# Fitting an antibody to YbeY

On the endoribonuclease YbeY from Planctomycetia, this antibody Fv covers one face of a helix, the neighbouring strands and nearby loops, a surface mixing hydrophobic, polar and charged side chains. All structures and outcomes here are computed predictions, untested by experiment.

Target: MNPTDDQDLEFEDEAEGPPLEDFEVDVSDSQTHVPIDPQAARRLVETVLRGEGVAAASISLAFVDDPTIHRVNREYLDHDEPTDVISFVLSDEGDDRLSGELVVSTQTAARVASEVGAEPWNEVALYLVHGLLHLCGCDDLDEASAAEMRAREAAALARAGLANPFPLAAGPRPAP

Starting antibody: VH: QVQLQESGPGLVKPSETLSLTCTVSGFSISGSHWHWVRQAPGKGLEWLGVISSSGSTSYNTPFTSRLTISVDTSKNQFSLKLSSVTAADTAVYYCARQPSIAIKHWGQGTLVTVSS VL: EIVLTQSPDFQSVTPKEKVTITCRASQSVGFFLHWYQQKPDQSPKLLIKHASTLQSGIPSRFSGSGSGTDFTLTINSLEAEDAATYYCQQNDLSSVTFGQGTKLEIK

This is the structural model for those sequences.
């Protein structure tokens, strides 16, 4: 006797049951460094993914502090250093629904925003856009791909009506 | 589609080694963390350990002297060996996948009975 | 070792009632706290990750709350198919523990 999604044998996080909306976005907020409006975060995800030509997605967002993201980075990715955003690709080649998880340090975002004179939410939004572009297959491992990433970030933030806090002379941000 | 299937002997004699394999299909074993969890009849879930695709392991403390978890990326499998078993090791054994933070995908489980 | 203590161990409940299950951790686990449902003779199923994030395909009558060391799983209007054993689970610091489980039965 077997509930329909107990084994999850056919698909990763997609369950049988009610139809999913084209864009499903879950928000987990376990920090107090930057106020997070879940609806604004959902709208940003939709804006970015539609701009990248994604028709359907299931995205999990987690807003955490520096100690938490450091543990995720160390324990699950074998990196022992602070980071601003971590992305987990949860969908396969051939899936028609993009699936992924982003873990964002709002503590890092608040600190960087203060240092550069940006709004804290705009720094968080930059980390979200960066992570979403990675889920879409973009990387920034060399100069050309890093330049393309920066251009796509700027375009996505502009579509969302948000100022881009990344100054042109700031240098590359870490890639996962 | 991720699919996990436990395989191995269902009956093991006391003092011998319990050996199980989890075969993963529909997804590469790389890029995830892979767990063994067991459940004695009528009891709760008990975590045994985890292995990454690079071979890094972490074991639950009571099992550190008896437990070995290994991965074979060429076969898309990971394995469990538990030495010196007793009747207390009788349980359903599950393999499970952690694709990000939470353990998400589970095998159907296999009962291993330790009996003379 | 982080110990998770659930309450109650067992509860007999009437359909459509609200059910509350608690999980207390011996030290802070917050974001790394998850909830599983296990029906008889089945594998565990992830219901809620990160204390409060409901998994896709799980009915909205399920919710999770709490932070730090004190967590709650709530079923707002119990249905017959919710008869199962529920486990909280933490995976902070490369170790995993489960609570002892809470068995729900229908009256």
């Amino acid at each position: 006797m077997n509930p329909t999604d107990d084994q999850d044998l056919e698909f990763e996080d997609e369950a049988e049951g009610p139809p999913l909306e084209d864009f499903e976005v879950d928000v987990s907020d376990s920090q107090t460094h930057v106020p997070i409006d879940p609806q604004a975060a959902r709208r940003l995800v939709e804006t970015v993914l539609r701009g990248e030509g994604v028709a359907a997605a299931s995205i999990s967002l987690a807003f955490v502090d520096d100690p938490t993201i450091h543990r995720v980075n160390r324990e699950y990715l074998d990196h022992d250093e602070p980071t601003d955003v971590i992305s987990f690709v949860l969908s396969d080649e051939g899936d028609d629904r993009l699936s992924g998880e982003l873990v964002v340090s709002t503590q890092t975002a608040a600190r960087v925003a203060s240092e550069v004179g940006a709004e804290p939410w705009n720094e968080v939004a930059l980390y979200l856009v960066h992570g979403l572009l990675h889920l879409c297959g973009c990387d920034d491992l060399d100069e050309a791909s890093a330049a393309e990433m920066r251009a796509r970030e700027a375009a996505a933030l502009a579509r969302a009506g948000l100022a881009n806090p990344f100054p042109l002379a700031a240098g590359p941000r870490p890639a996962p | 589609q991720v699919q996990l299937q436990e395989s191995g002997p269902g009956l093991v004699k006391p003092s011998e080694t319990l050996s199980l394999t989890c075969t993963v299909s529909g997804f590469s074993i790389s890029g995830s963390h892979w767990h063994w969890v067991r459940q004695a009849p009528g009891k709760g879930l008990e975590w045994l350990g985890v292995i990454s695709s690079s071979g890094s392991t972490s074991y639950n403390t009571p099992f550190t002297s008896r437990l070995t978890i290994s991965v074979d990326t060429s076969k898309n499998q990971f394995s469990l060996k538990l030495s010196s078993v007793t009747a207390a090791d009788t349980a359903v054994y599950y393999c499970a996948r952690q694709p990000s933070i939470a353990i998400k995908h589970w095998g159907q489980g296999t009962l291993v009975t330790v009996s003379s | 070792e982080i110990v998770l203590t659930q309450s109650p161990d067992f509860q007999s409940v009437t359909p459509k009632e609200k059910v509350t299950i608690t999980c207390r951790a011996s030290q802070s686990v917050g974001f790394f706290l998850h909830w599983y449902q296990q029906k008889p003779d089945q594998s565990p199923k992830l219901l809620i990750k990160h204390a409060s994030t409901l998994q896709s395909g799980i009915p909205s009558r399920f919710s999770g709350s709490g932070s730090g060391t004190d967590f709650t799983l709530t079923i707002n209007s119990l249905e017959a198919e919710d008869a199962a054993t529920y486990y909280c689970q933490q995976n902070d610091l490369s170790s995993v523990t489960f609570g002892q489980g809470t068995k729900l039965e229908i009256k």

Numbering runs sequentially along each chain. Antibody residues are marked VH or VL, and all others belong to the target. The parent is the best design so far.

## 1. VH I101->F and VL L54->H

VH I101 sits against V72, Y76 and F88, while VL L54 grazes D26. Do these mutations reduce affinity?

Yes, predicted affinity drops sharply, and the parent stays. No reliable pose emerges. Phenylalanine may be too bulky for this hydrophobic patch, though either mutation could be responsible.

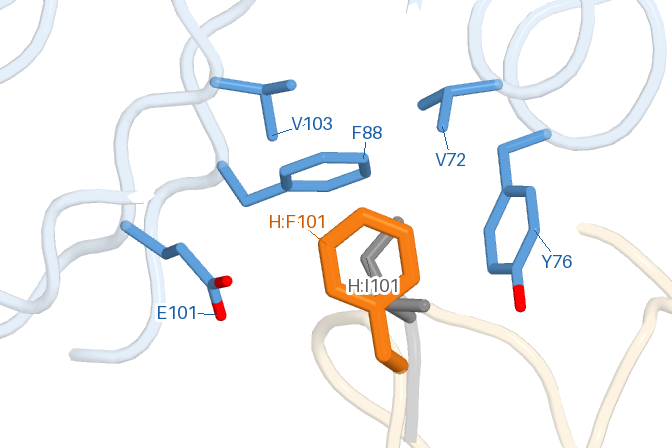
VH I101->F near V72, Y76 and F88, with the old side chain gray, the new one orange and target residues blue. These views use one predicted model apiece and draw its polar contacts as dashes; the text goes by what most predictions agree on, which may be fewer bonds.

## 2. VH H105->R and VL F32->M

VH H105 makes no lasting contact, whereas VL F32 rests on T68, R71 and V72. Can this design out-bind the parent?

No, it is predicted to fall far short and is dropped. Its placement is uncertain, but flexible methionine may cover the helix less well than a flat ring.

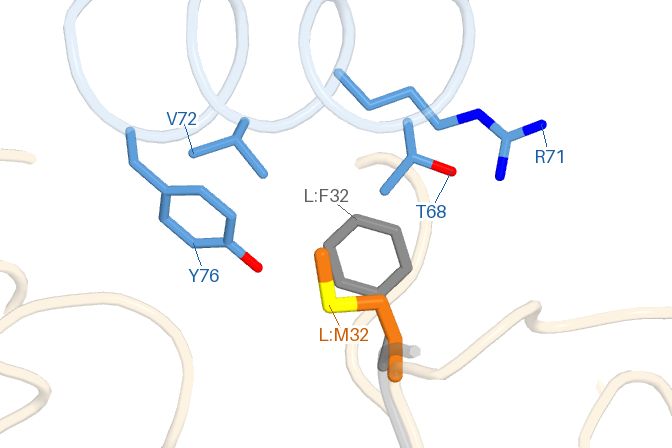
VL F32->M, overlaid on the parent's pose, with T68, R71, V72 and Y76.

## 3. VH K104->Y and VL D92->L

VH K104 has no consistent target partner, and VL D92 lies against R71, forming a salt bridge. Are these mutations worth making?

Probably, yes. A gain in binding is predicted, and this becomes the parent. In a shifted pose, VH Y104 touches L90 and hydrogen-bonds to E101, while VL L92 still meets R71. Tyrosine's ring and hydroxyl plausibly suit these mixed neighbours, and leucine may suit arginine's hydrocarbon stem.

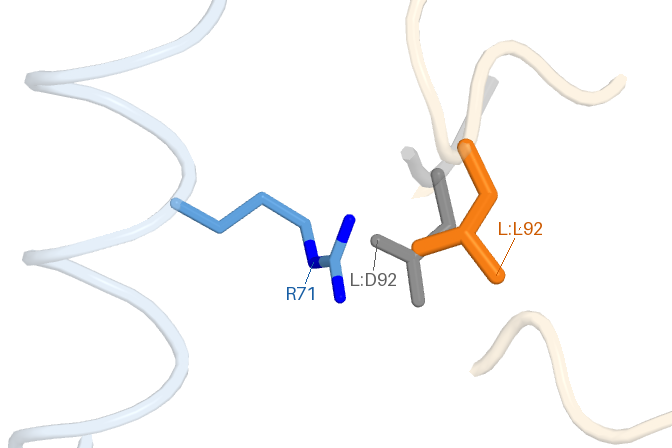
VL D92->L beside R71.

## 4. VL N91->V and VL L93->N

VL N91 makes two hydrogen bonds with Y76, one involving backbone, and VL L93 brushes R71 and E75. How do these mutations affect the bound state?

It is greatly destabilised in the model, so the parent stands. VL V91 touches Y76 without either bond, and VL F32 loses its Y76 contact. VL N93 and VL S94 gain backbone hydrogen bonds with E75, which apparently cannot repay the looser hold on Y76.

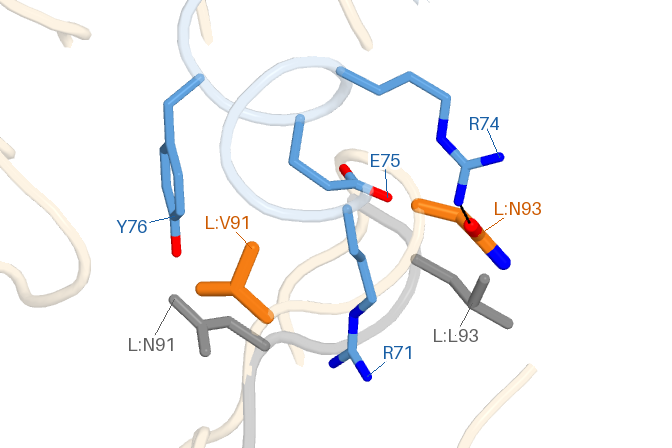
VL N91->V and VL L93->N with R71, E75 and Y76.

## 5. VH H33->A and VH Y104->K

VH H33 leans on Y76, and VH Y104 engages L90 and E101. Is this design an upgrade?

No, it is a large predicted downgrade and is discarded. No dependable pose is found, but removing both rings probably strips packing from two parts of the site.

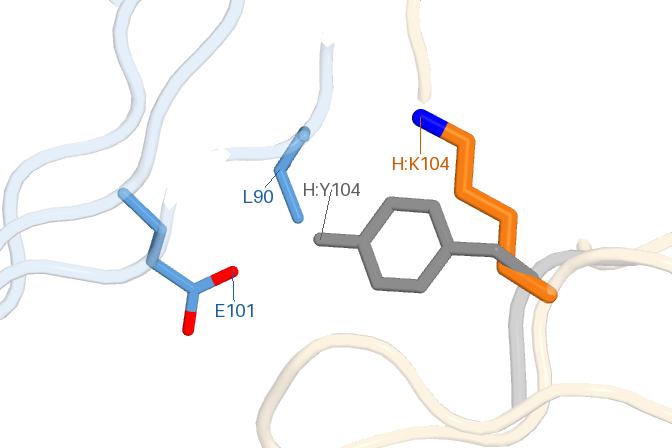
VH Y104->K, overlaid on the parent's pose, with L90 and E101.

## 6. VL V29->D and VL L92->I

VL V29 lacks a stable target contact, and VL L92 rests against R71. What do these mutations do to binding?

They enhance predicted binding, and both carry forward. VL I92 reaches E75 as well as R71, while VL D29 only skims T68. VL F31 gains contact with V103, VL L93 with Y76, and VL S94 forms a backbone hydrogen bond with E75. The benefit may come from a generally closer fit.

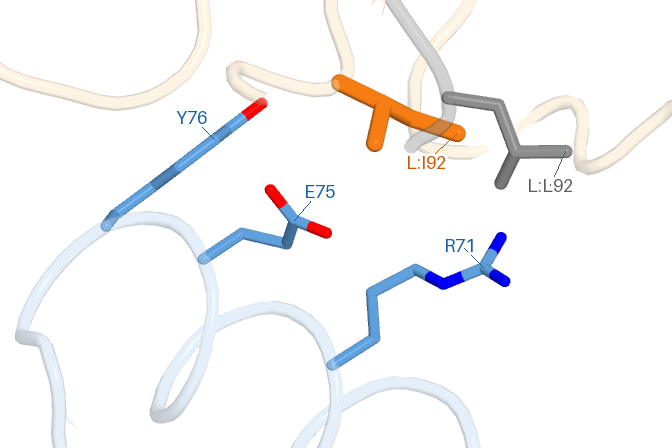
VL L92->I with R71, E75 and Y76.

## 7. VH S100->Y and VL L93->I

VH S100 touches F88 and hydrogen-bonds to E101, and VL L93 lies on Y76. Do these mutations weaken affinity?

Yes, computed affinity falls steeply, so neither is kept. VH Y100 retains serine's contacts and adds packing against E101, while VL I93 adds E75 contact and a backbone bond with Y76. However, VL N91 loses a bond to Y76, and VL I92 and VL S94 release E75. Accommodating the new shapes may disturb the grip on the helix.

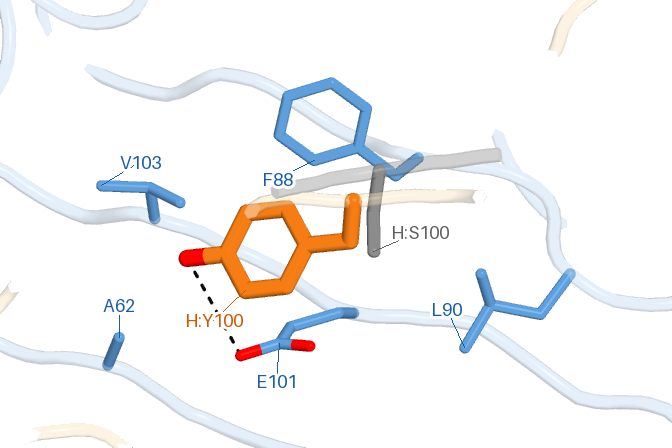
VH S100->Y with F88, L90 and E101.

## 8. VH P99->Y and VL T53->H

VH P99 sits on L90, and VL T53 lightly touches D26 and S28. Can this design bind more tightly than the parent?

No, it trails far behind in the prediction and is set aside. VH Y99 contacts V89 and L90, and VL H53 spans D26 to S28, hydrogen-bonding to D26. The antibody moves, gaining a bond to D78 but losing S91 contact and one bond between VL N91 and Y76. The larger side chains may force a poorer seating.

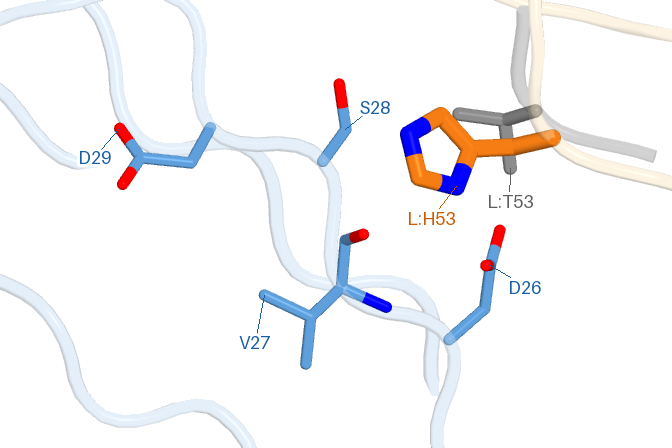
VL T53->H with D26, V27 and S28.

## 9. VH H33->L and VL H50->K

VH H33 contacts Y76, while VL H50 only just reaches S28 and E101. Is replacing both histidines worthwhile?

Probably, yes. Binding is predicted to improve, making this the new parent. VH L33 keeps the Y76 contact, and VL K50 hydrogen-bonds to S60. VL L93 takes over E75 contacts from VL I92 and VL S94. Lysine's reach and charge may suit the acidic strands, and leucine the ring of Y76, but their contributions cannot be separated.

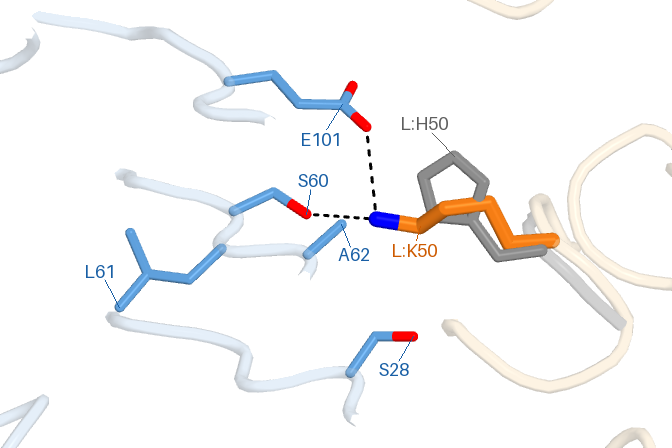
VL H50->K with S28, S60 and E101.

## 10. VL F31->P and VL K49->S

VL F31 covers V64, T68, V72 and V103, and the framework residue VL K49 forms a salt bridge with E101. What happens to the bound state?

It is predicted to be strongly destabilised, and the parent remains. In an altered pose, VL P31 touches only S30 and T68, VL S49 has no lasting partner, and VL F32 leaves R71 and Y76. Losing both hydrophobic cover and a charge pair is the likely cost.

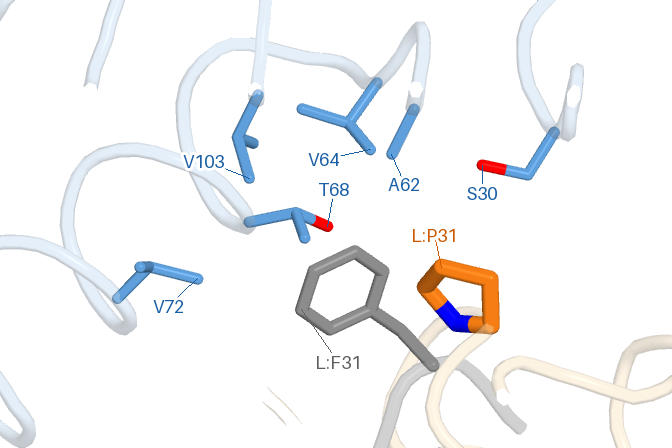
VL F31->P with S30, V64, T68, V72 and V103.

## 11. VL K50->R and VL N91->D

VL K50 hydrogen-bonds to S60, and VL N91 to Y76. Is this an upgrade for binding?

No, it is a predicted downgrade and is not adopted. VL R50 keeps the S60 bond, adding A62 contact and a salt bridge with E101. VL D91 still bonds to Y76, but its backbone bond moves to R71, and VL L93 stops packing against E75 and Y76. A negative charge near E75 may unsettle this loop.

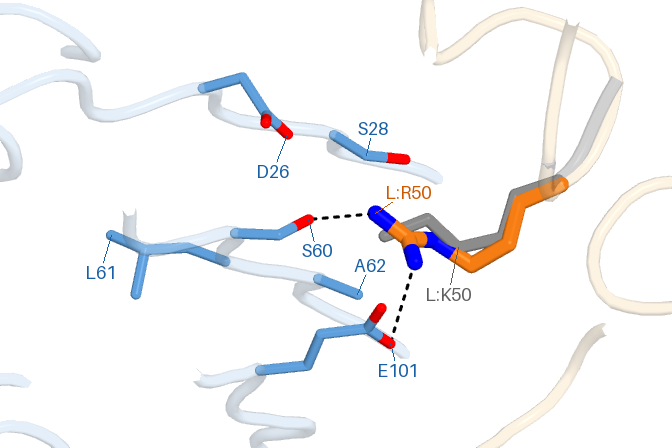
VL K50->R with S60, A62 and E101.

## 12. VH L33->Y and VL S94->N

VH L33 rests on Y76, and VL S94 grazes E75. How does binding respond?

Modelled binding is severely impaired, leaving the parent in place. VH Y33 presses against E75 and Y76 and hydrogen-bonds to their backbone, while VL N94 makes no persistent contact. These contacts do not explain so large a loss.

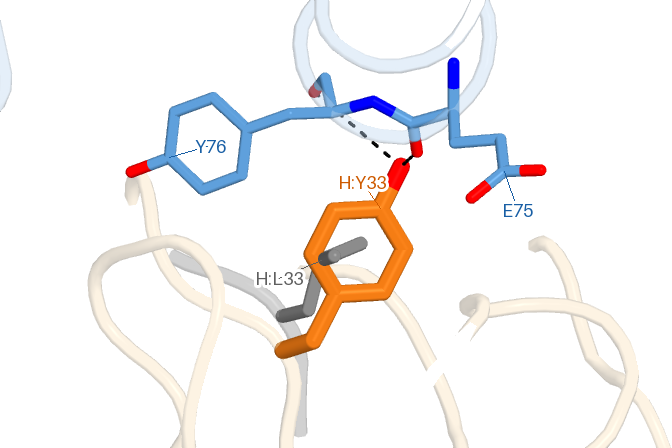
VH L33->Y with E75 and Y76.

## 13. VH S56->G and VH Q98->P

VH S56 has only slight contact with D78, as does VH Q98 with Y76. Do these mutations lower affinity?

Yes, a large decrease is predicted, and both are dropped. No trustworthy pose is available. Glycine loosens a backbone and proline constrains it, so the loops may change shape.

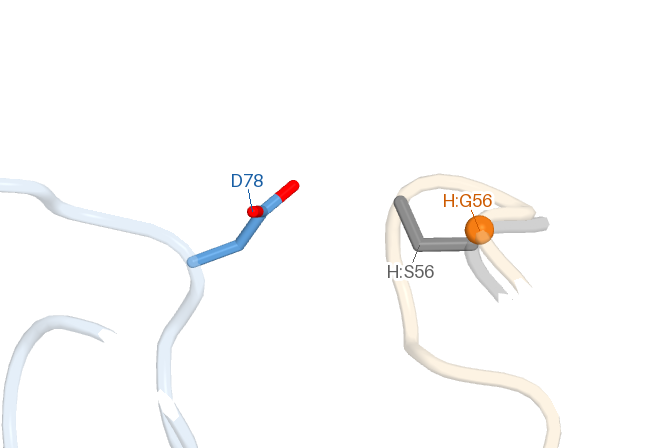
VH S56->G, overlaid on the parent's pose, with D78.

## 14. VL F32->M and VL K49->N

VL F32 spans T68, R71, V72 and Y76, and VL K49 pairs with E101. Can this design out-bind the parent?

No, its computed binding is far weaker, so the parent holds. The pose changes, VL M32 merely brushes V72, and VL F31 loses V103. VL N49 offers E101 a hydrogen bond in place of the salt bridge. Reduced helix coverage and the missing charge may both contribute.

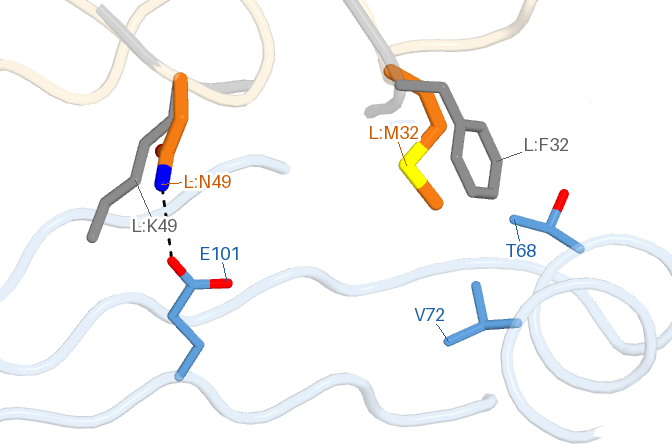
VL F32->M and VL K49->N with T68, V72 and E101, the parent overlaid on the new pose.

## 15. VL N91->Y and VL I92->Y

VL N91 hydrogen-bonds to Y76, and VL I92 lies against R71. Are two tyrosines worth having here?

Probably not, as binding is predicted to fall steeply, and neither is kept. The antibody cannot be placed reliably. Adjacent large rings may crowd the helix.

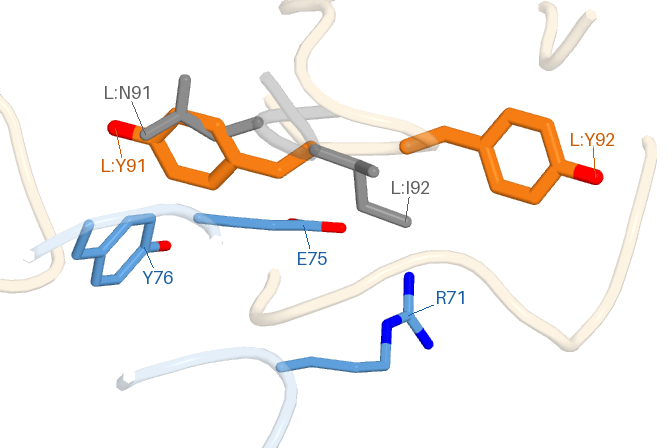
VL N91->Y and VL I92->Y with R71, E75 and Y76.

## What this target wants

Design 9 is the best overall, with far better predicted binding than the start. It carries VH H33->L, VH K104->Y, VL V29->D, VL H50->K and VL D92->I.

Final antibody: VH: QVQLQESGPGLVKPSETLSLTCTVSGFSISGSLWHWVRQAPGKGLEWLGVISSSGSTSYNTPFTSRLTISVDTSKNQFSLKLSSVTAADTAVYYCARQPSIAIYHWGQGTLVTVSS VL: EIVLTQSPDFQSVTPKEKVTITCRASQSDGFFLHWYQQKPDQSPKLLIKKASTLQSGIPSRFSGSGSGTDFTLTINSLEAEDAATYYCQQNILSSVTFGQGTKLEIK

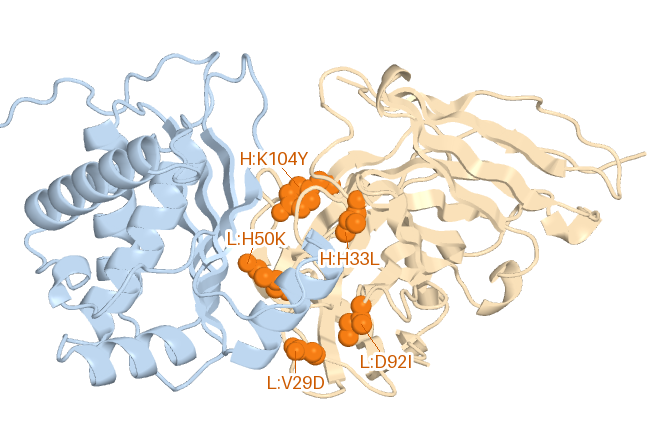
The final complex, with the target pale blue, the antibody pale orange and mutated side chains as orange spheres.

Because mutations come in pairs, preferences at single positions are inferences. On the helix, the predictions favor phenylalanines at VL 31 and VL 32, and a branched hydrophobic residue at VL 92 against R71. Around Y76, they favor medium aliphatic side chains at VH 33, VH 101 and VL 93, with a neutral, hydrogen-bonding asparagine at VL 91.

Across the strands and adjoining loop, they favor lysines at VL 49 and VL 50 facing E101 and S60, tyrosine at VH 104 bridging L90 and E101, and compact residues at VH 99 and VH 100 against L90 and F88.

They argue against enlarging these well-fitted aliphatic, polar or compact residues into aromatics, removing the two VL phenylalanines or the charge of VL K49, and disturbing the bonds to Y76. Extra contacts alone do not ensure better predicted binding.